# Residue replacements in a minibinder against a cationic amino acid binding protein

A threonine in a surface loop stood out at the chosen site on the target, the periplasmic binding protein of a cationic amino acid ABC transporter. Several parts of the starting design, a minibinder of 63 residues, converged on it. All structures and binding outcomes described here came from computation rather than experiment.

Target sequence: MKKVSLLFLLMAASSNVMSAPAELRLGIDPTFPPFESKNPQGQIVGFDADLGRAICEKMQVKCVFVENTFDGLIPALKAKKFDAILSSLSINDERRKSIDFSTALFTTPVYLITHKNSGLTATAESLKGKRIGVQQGSVFETYANQYWRDKGVDVVSYASPDQVYADLALGRLDATLDDAASATASFLDKPQGADFQLNGKEVYDKTLFGKGTGLGLRKGDDQLKASVDQAIAEIKSDGTFSKLNKQYFTFNVSPRS

Starting binder sequence: MTDLEFLRALVEEDPEVLVRPPEEQARMLRAFARRHPDFAGASDADVARLAELLYDNQPVNSL

Co-folded model of the target and the binder:
């Protein structure tokens, strides 16, 4: 079979009739449970990973996950290290300057995470003079820079969420901005996060957060985009998405708009 | 107080209700209901209805 597949691929190299790859390589930063993380066996697991596998099944291709840092995902996509990004990647206009997106997969709430007794709120006034940790390259960094940095908030960028939470637990940060489900699974449910909480008000921005997440695609990769978008529509219409949603969350993460 | 107003108040007090397993979410709904006159007698069916309403009304967009 591999010899036949290799021969088929070599013979197909003289032809432009490949509508979908034999496998789909998905760039991912698996540091964001319950969406994408590693189990003890080193396998990529989570809601986003399961959606990726369902998409690949509809497309009749093999899913291959390719690990990268989150900040490196877009450069690596453009360098063709993989075919698409599947890593809770928020759809926004700034990223559209460099890449394209699938239709939206899901959306989730964003909260400030603080010590229970801090009295802090997700406002520039409250956070003035405070140290707020964010993952470099994330929409949380963009939000904090746009609304808080110019108003006296010390926005500190980190390579990974693990580094943010380590410094938050040690008191080197006053707060972080993150997805509610990931903050809960990676920090608040752990002993080091026991004295911390989701802030009571959701942090919302229609432009940064309000379009949901989707697969990142190279511009001009229109056949792949069409295949991915069709697969997404199929998993949403046949109940696959709803079943996965209920396995992971007690609330509906389907994009409403 | 409407069901949606009740759910919004719960989410504002304890947003972790959004990310808890169904059994824990049901316990949180019951505990909050006991503190509100309009909901103090909530049955298991009422709690199930409120949980479905929370699920159907994405908290980031509708609550």
């Amino acid at each position: 079979m591999k010899k036949v597949s290799l021969l088929f691929l070599l013979m197909a190299a003289s032809s432009n009739v490949m509508s979908a790859p034999a496998e789909l390589r998905l760039g991912i930063d698996p540091t964001f449970p319950p969406f994408e993380s590693k189990n003890p066996q080193g396998q990529i697991v989570g809601f986003d990973a399961d959606l990726g596998r369902a998409i690949c099944e509809k497309m009749q291709v093999k899913c291959v996950f390719v690990e990268n840092t989150f900040d490196g995902l877009i450069p690596a996509l453009k360098a063709k290290k993989f075919d698409a990004i599947l890593s809770s990647l928020s759809i926004n206009d700034e990223r559209r300057k460099s890449i394209d997106f699938s239709t939206a997969l899901f959306t989730t709430p964003v909260y400030l995470i603080t010590h229970k007794n801090s009295g802090l709120t997700a406002t520039a006034e409250s956070l003035k003079g405070k140290r707020i940790g964010v993952q470099q390259g994330s929409v949380f960094e963009t939000y904090a820079n746009q609304y808080w940095r110019d108003k006296g908030v010390d926005v500190v960028s980190y390579a990974s969420p693990d580094q943010v939470y380590a410094d938050l637990a040690l008191g080197r940060l006053d707060a972080t901005l993150d997805d509610a489900a990931s903050a809960t699974a990676s920090f608040l449910d752990k002993p080091q996060g026991a004295d911390f909480q989701l802030n009571g008000k959701e942090v919302y921005d229609k432009t940064l957060f309000g379009k949901g997440t989707g697969l990142g695609l190279r511009k001009g990769d229109d056949q792949l985009k069409a295949s991915v978008d069709q697969a997404i529509a199929e998993i949403k219409s046949d109940g696959t998405f709803s079943k996965l949603n209920k396995q992971y969350f007690t609330f509906n993460v389907s994009p409403r708009s | 107080m409407t069901d949606l107003e009740f759910l919004r108040a719960l989410v504002e007090e304890d947003p972790e209700v959004l990310v808890r397993p169904p059994e824990e979410q049901a316990r949180m709904l019951r505990a909050f209901a006991r503190r509100h006159p309009d909901f103090a007698g909530a049955s298991d069916a009422d709690v199930a209805r409120l949980a479905e309403l929370l699920y159907d009304n994405q908290p980031v967009n509708s609550l």

That threonine, target T250, was hydrogen bonded to binder residues L18, R20 and Q25. Nearby, P15 and V19 in the binder's second helix rested on a largely nonpolar patch that included target Y111, A180 and L198, while binder R20 formed a salt bridge with target D189. Throughout, positions up to 63 belong to the binder and those above 100 to the target.

## 1. Y to T at position 55

Y55, in the binder's fourth helix, lay against target N245, K246, T250, F251 and N252, and its backbone hydrogen bonded to that of N252. With threonine in its place, computed binding went down, and the starting design was kept. The variant could not be placed reliably on the target. A short, branched side chain probably could not cover the surface that the ring had spanned.

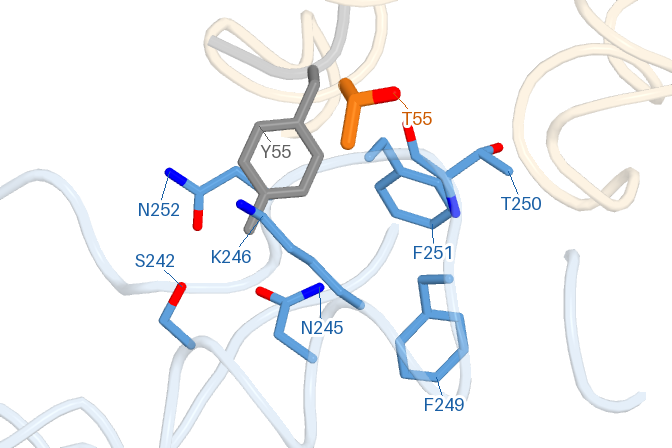
Y (gray) to T (orange) at position 55, overlaid on the earlier pose, with target residues including N245, K246 and N252 in blue. Here and below, any dashes link polar atoms that lie close in one sampled model; the description keeps to bonds found in a majority of the models.

## 2. Q to F at position 25

Q25, in the third helix, made a hydrogen bond to target T250. Phenylalanine raised computed binding, and this variant became the best design so far.

The ring packed against T250. Elsewhere, the backbone of V17 gained a hydrogen bond to T250 and P22 met K246, although E16 came close to the like charge of D189, and Y55 lost its T250 contact and its backbone bond to N252. The benefit may have come from this resettling of the binder as much as from the ring itself.

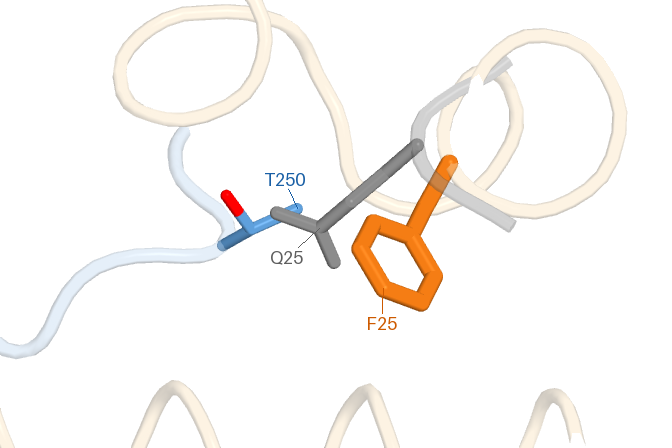
Q to F at position 25, beside target T250.

## 3. Y to F at position 55

Y55 now hydrogen bonded to target S242 while resting on N245, K246, F251 and N252. Phenylalanine removed only its hydroxyl group. Computed binding fell sharply, and no dependable bound structure emerged. The bond to S242 may have mattered in this particular design, although that would not make it a requirement in every sequence.

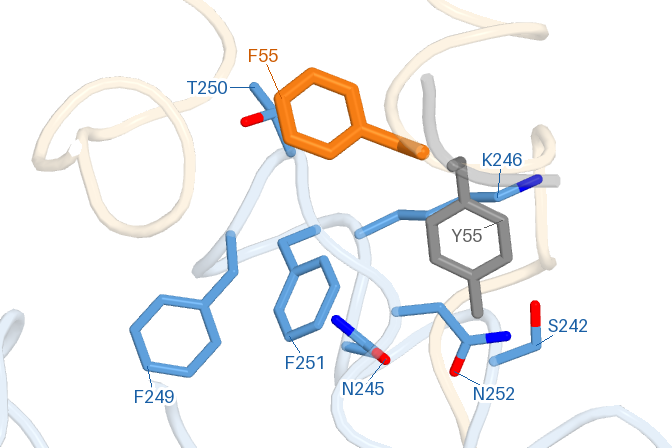
Y to F at position 55, superimposed on the earlier pose near target S242, N245 and F251.

## 4. V to H at position 60

V60, in the binder's C-terminal loop, only grazed target Y111 and E202. Histidine sent computed binding far down and left the binder's placement uncertain. The marginal contacts of the valine did not explain so large a loss.

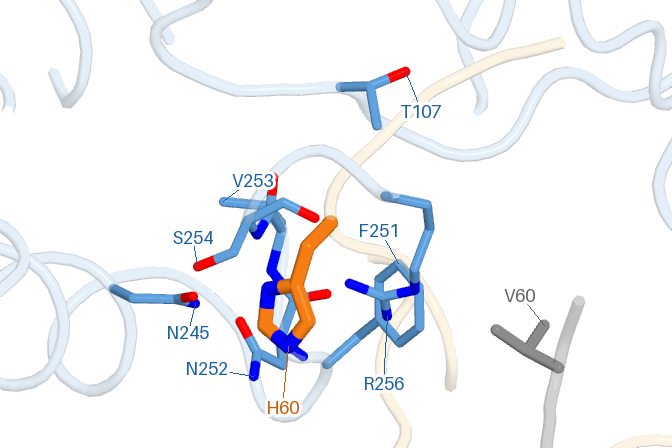
V to H at position 60, overlaid on the earlier pose near target F251, N252 and R256.

## 5. V to A at position 19 and V to F at position 60

V19 nestled among target P109, A180, A181 and T184, whereas V60 made only glancing contact with Y111 and E202. Together the replacements caused a large drop in computed binding, with no trustworthy model of the complex. Alanine may have underfilled the nonpolar patch, but its effect could not be separated from that of the added bulk at position 60.

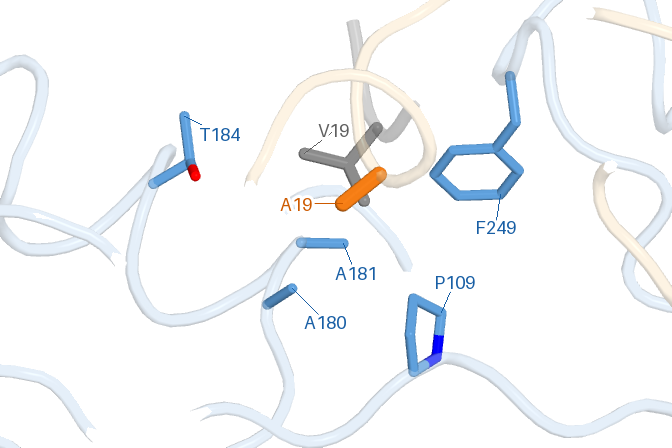
V to A at position 19, set on the earlier pose among target P109, A180, A181 and T184.

## 6. P to V at position 22 and Y to E at position 55

P22, at the start of the third helix, touched target K246, F249 and T250. Y55 bonded to S242 and covered N245, K246, F251 and N252. Computed binding went down steeply, and the new contacts could not be assigned. Exchanging a packed aromatic ring for a carboxylate was a plausible cause, though the valine may also have contributed.

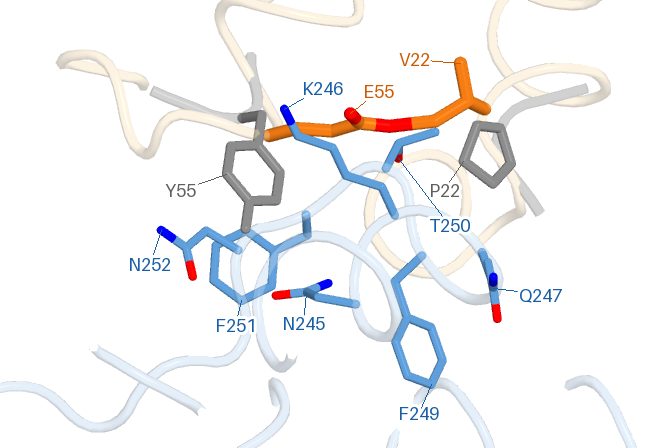
P to V at position 22 and Y to E at position 55, overlaid on the earlier pose beside target K246, T250 and F251.

## 7. V to L at position 17 and Q to V at position 58

V17 reached target T250 through a backbone hydrogen bond, and Q58, in the terminal loop, leaned on N252. A large fall in computed binding followed, without a reliable bound arrangement. Leucine could in principle make the same backbone bond, while valine lacks the reach and polar tip of glutamine, but neither replacement was tested alone.

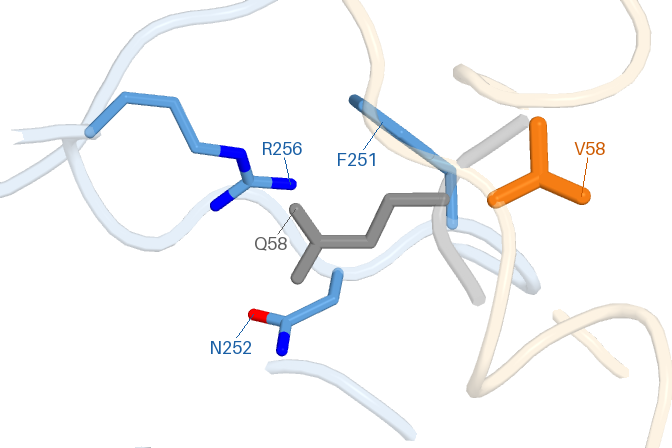
Q to V at position 58, placed on the earlier pose near target F251, N252 and R256.

## 8. E to F at position 52

E52, in the fourth helix, formed a salt bridge with target K246. Computed binding was much lower with phenylalanine, and where the binder sat became unclear. The replacement probably cost a useful charge pair and put a nonpolar ring beside the charged end of the lysine.

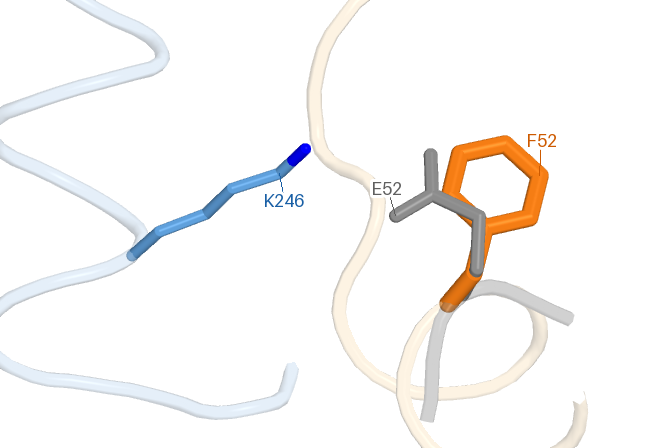
E to F at position 52, superimposed on the earlier pose next to target K246.

## 9. F to L at position 25

F25 rested on target T250. Changing it to leucine lowered computed binding. Leucine still packed against T250, while Y55 regained its backbone bond to N252 and Q58 bonded to the backbone of S254. These contacts did not account for the decline, though the broader ring may have suited the binder's seating at this stage.

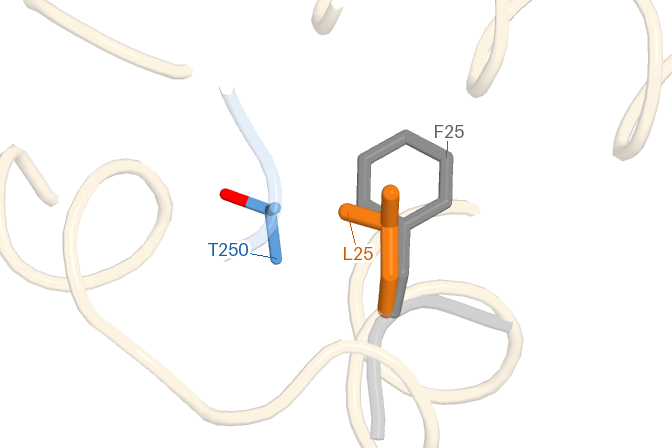
F to L at position 25, with target T250.

## 10. F to Y at position 25 and E to P at position 52

This variant altered both the ring lying on target T250 and the glutamate paired with K246. Computed binding went down, and the complex could not be modelled with confidence. Proline cannot form the salt bridge and tends to disrupt helices, which made it a likely contributor, but the effect of the tyrosine remained unresolved.

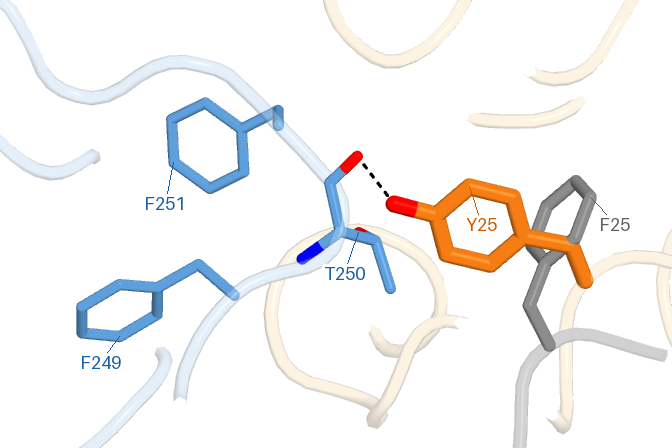
F to Y at position 25, near target F249, T250 and F251.

## 11. Y to K at position 55

Lysine replaced the tyrosine that bonded to target S242 and lay across N245, K246, F251 and N252. The result was a decrease in computed binding. K55 merely brushed T250 and N252, and Q58 lost its contact with N252. A flexible, charged chain was apparently a poor substitute for a flat ring, perhaps especially near the positive K246.

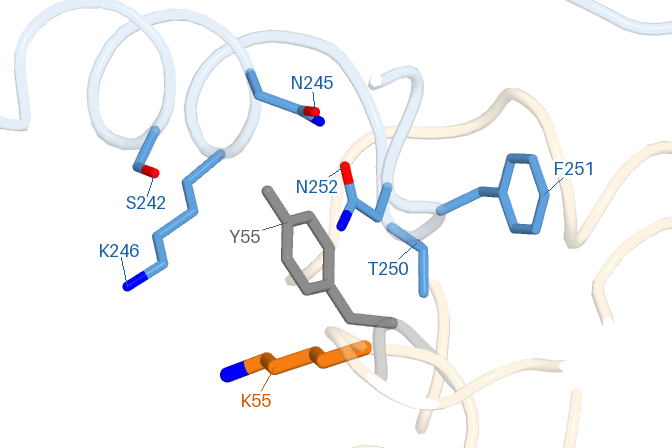
Y to K at position 55, with target S242, K246, T250 and N252.

## 12. V to F at position 19

V19 occupied the patch formed by target P109, A180, A181 and T184. With phenylalanine there, computed binding dropped a long way, and no credible placement was found. The ring was probably too large for a space that accommodated valine. The design from variant 2 remained the best so far.

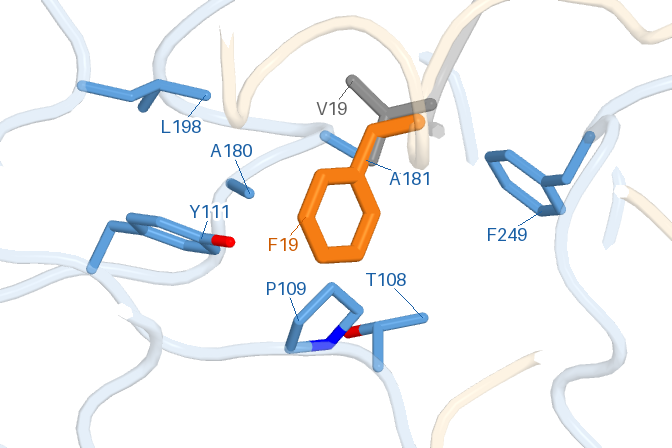
V to F at position 19, overlaid on the earlier pose among target P109, Y111, A180 and A181.

## 13. P to H at position 22

P22 sat against target K246, F249 and T250, where a target helix gives way to a loop. Histidine drove computed binding up substantially, and the replacement was carried forward.

H22 packed against K246 and T250, made a backbone-to-backbone hydrogen bond with K246, and bonded to the backbone of T250. New packing also appeared between V19 and F249, P21 and Q247, and V60 and E202. Proline has neither a backbone NH nor a polar side chain, so histidine probably helped by engaging target backbone groups that proline could not.

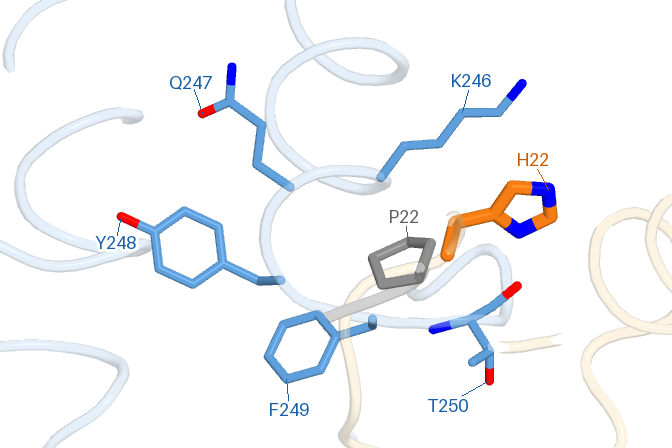
P to H at position 22, alongside target K246, Q247, F249 and T250.

## 14. E to R at position 16 and F to S at position 25

E16, in the second helix, touched target T184 and L198 but lay close to the negative D189. F25 by now had only slight contact with T250. Computed binding went up, making this the best design so far, with both replacements retained.

R16 formed a salt bridge with D189 and lay along T184, L188 and L198, while S25 hardly met T250. The backbones of R20 and H22 gained bonds to that of F249, and L54 settled against T250. Packing was lost between H22 and T250 and between V60 and P109. Turning charge repulsion into attraction was a plausible explanation, with the ring at position 25 perhaps no longer needed, but the two effects were not isolated.

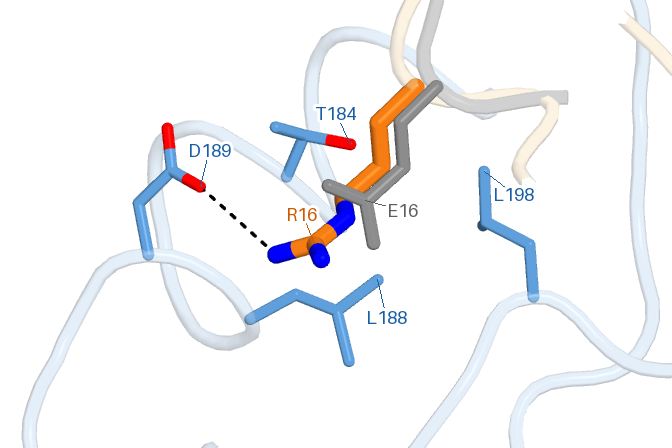
E to R at position 16, with target T184, L188, D189 and L198.

## 15. R to Q at position 16

R16 paired with target D189 and rested on T184, L188 and L198. Glutamine left computed binding essentially unchanged, so arginine stayed. Q16 kept the contacts with both leucines and hydrogen bonded to T184, while Q58 gained a bond to R256 and the S62 backbone one to E202. The salt bridge thus seemed dispensable, either because these bonds compensated or because avoiding a negative charge was enough.

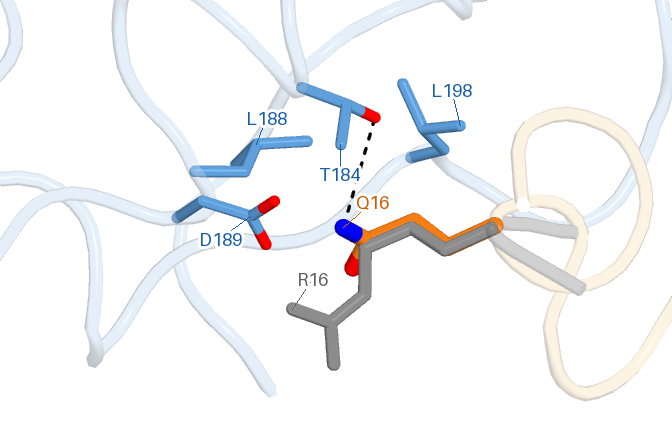
R to Q at position 16, beside target T184, L188, D189 and L198.

## 16. Y to F at position 55 and N to D at position 61

Y55 bonded to target S242, packed against N245, K246, F251 and N252, and shared a backbone bond with N252. N61, in the terminal loop, only skimmed E202 and Y204. Computed binding held about level, and the pair was not adopted.

F55 preserved the tyrosine's contacts apart from the bond to S242. D61 formed a salt bridge with R256, and H22 lost its backbone bond to F249. The contrast with variant 3 suggested that either the new charge pair or the replacements accepted since then had offset the missing hydroxyl.

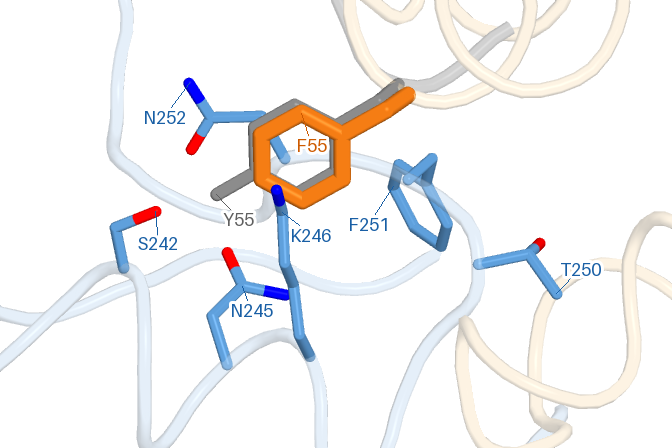
Y to F at position 55, with target S242, N245, K246, F251 and N252.

## The final design and the preferences of the site

The best design overall was variant 14, whose computed binding was far above that of the start. It carried E to R at position 16, P to H at position 22 and Q to S at position 25, and its interface was predicted with confidence.

Final binder sequence: MTDLEFLRALVEEDPRVLVRPHEESARMLRAFARRHPDFAGASDADVARLAELLYDNQPVNSL

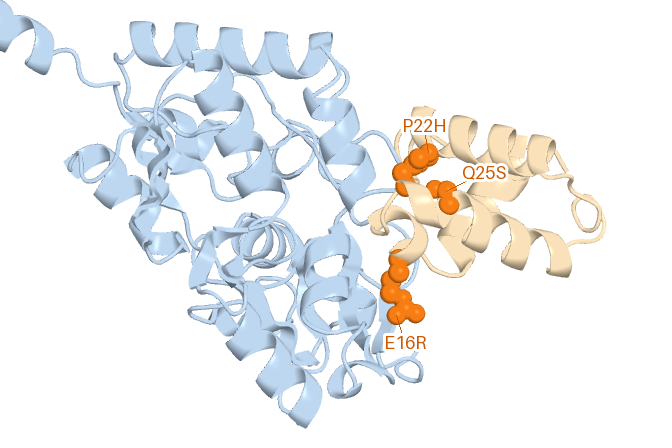
The whole final complex, with the target in pale blue, the binder in pale orange and the side chains that differ from the start as orange spheres.

The predictions favored a binder that gripped the target stretch from K246 to T250 through hydrogen bonds, mostly from the backbone of binder positions 17, 18, 20 and 22. Histidine in place of proline at position 22 gave the clearest gain. Around this core, they favored valine at position 19 against A180 and A181, and an aromatic ring at position 55 across N245, K246, F251 and N252, with tyrosine the safer choice. Near target D189, arginine and glutamine served about equally at position 16, and R20 supplied a salt bridge. Phenylalanine at position 25 helped early, but serine was accommodated alongside H22 and R16.

The predictions disfavored a bulky ring at position 19, short or charged side chains at position 55, phenylalanine in place of the glutamate at position 52, and histidine at position 60. Overall, they favored hydrogen bonding to the T250 loop, flanked by closely fitted nonpolar packing and charges compatible with D189 and K246.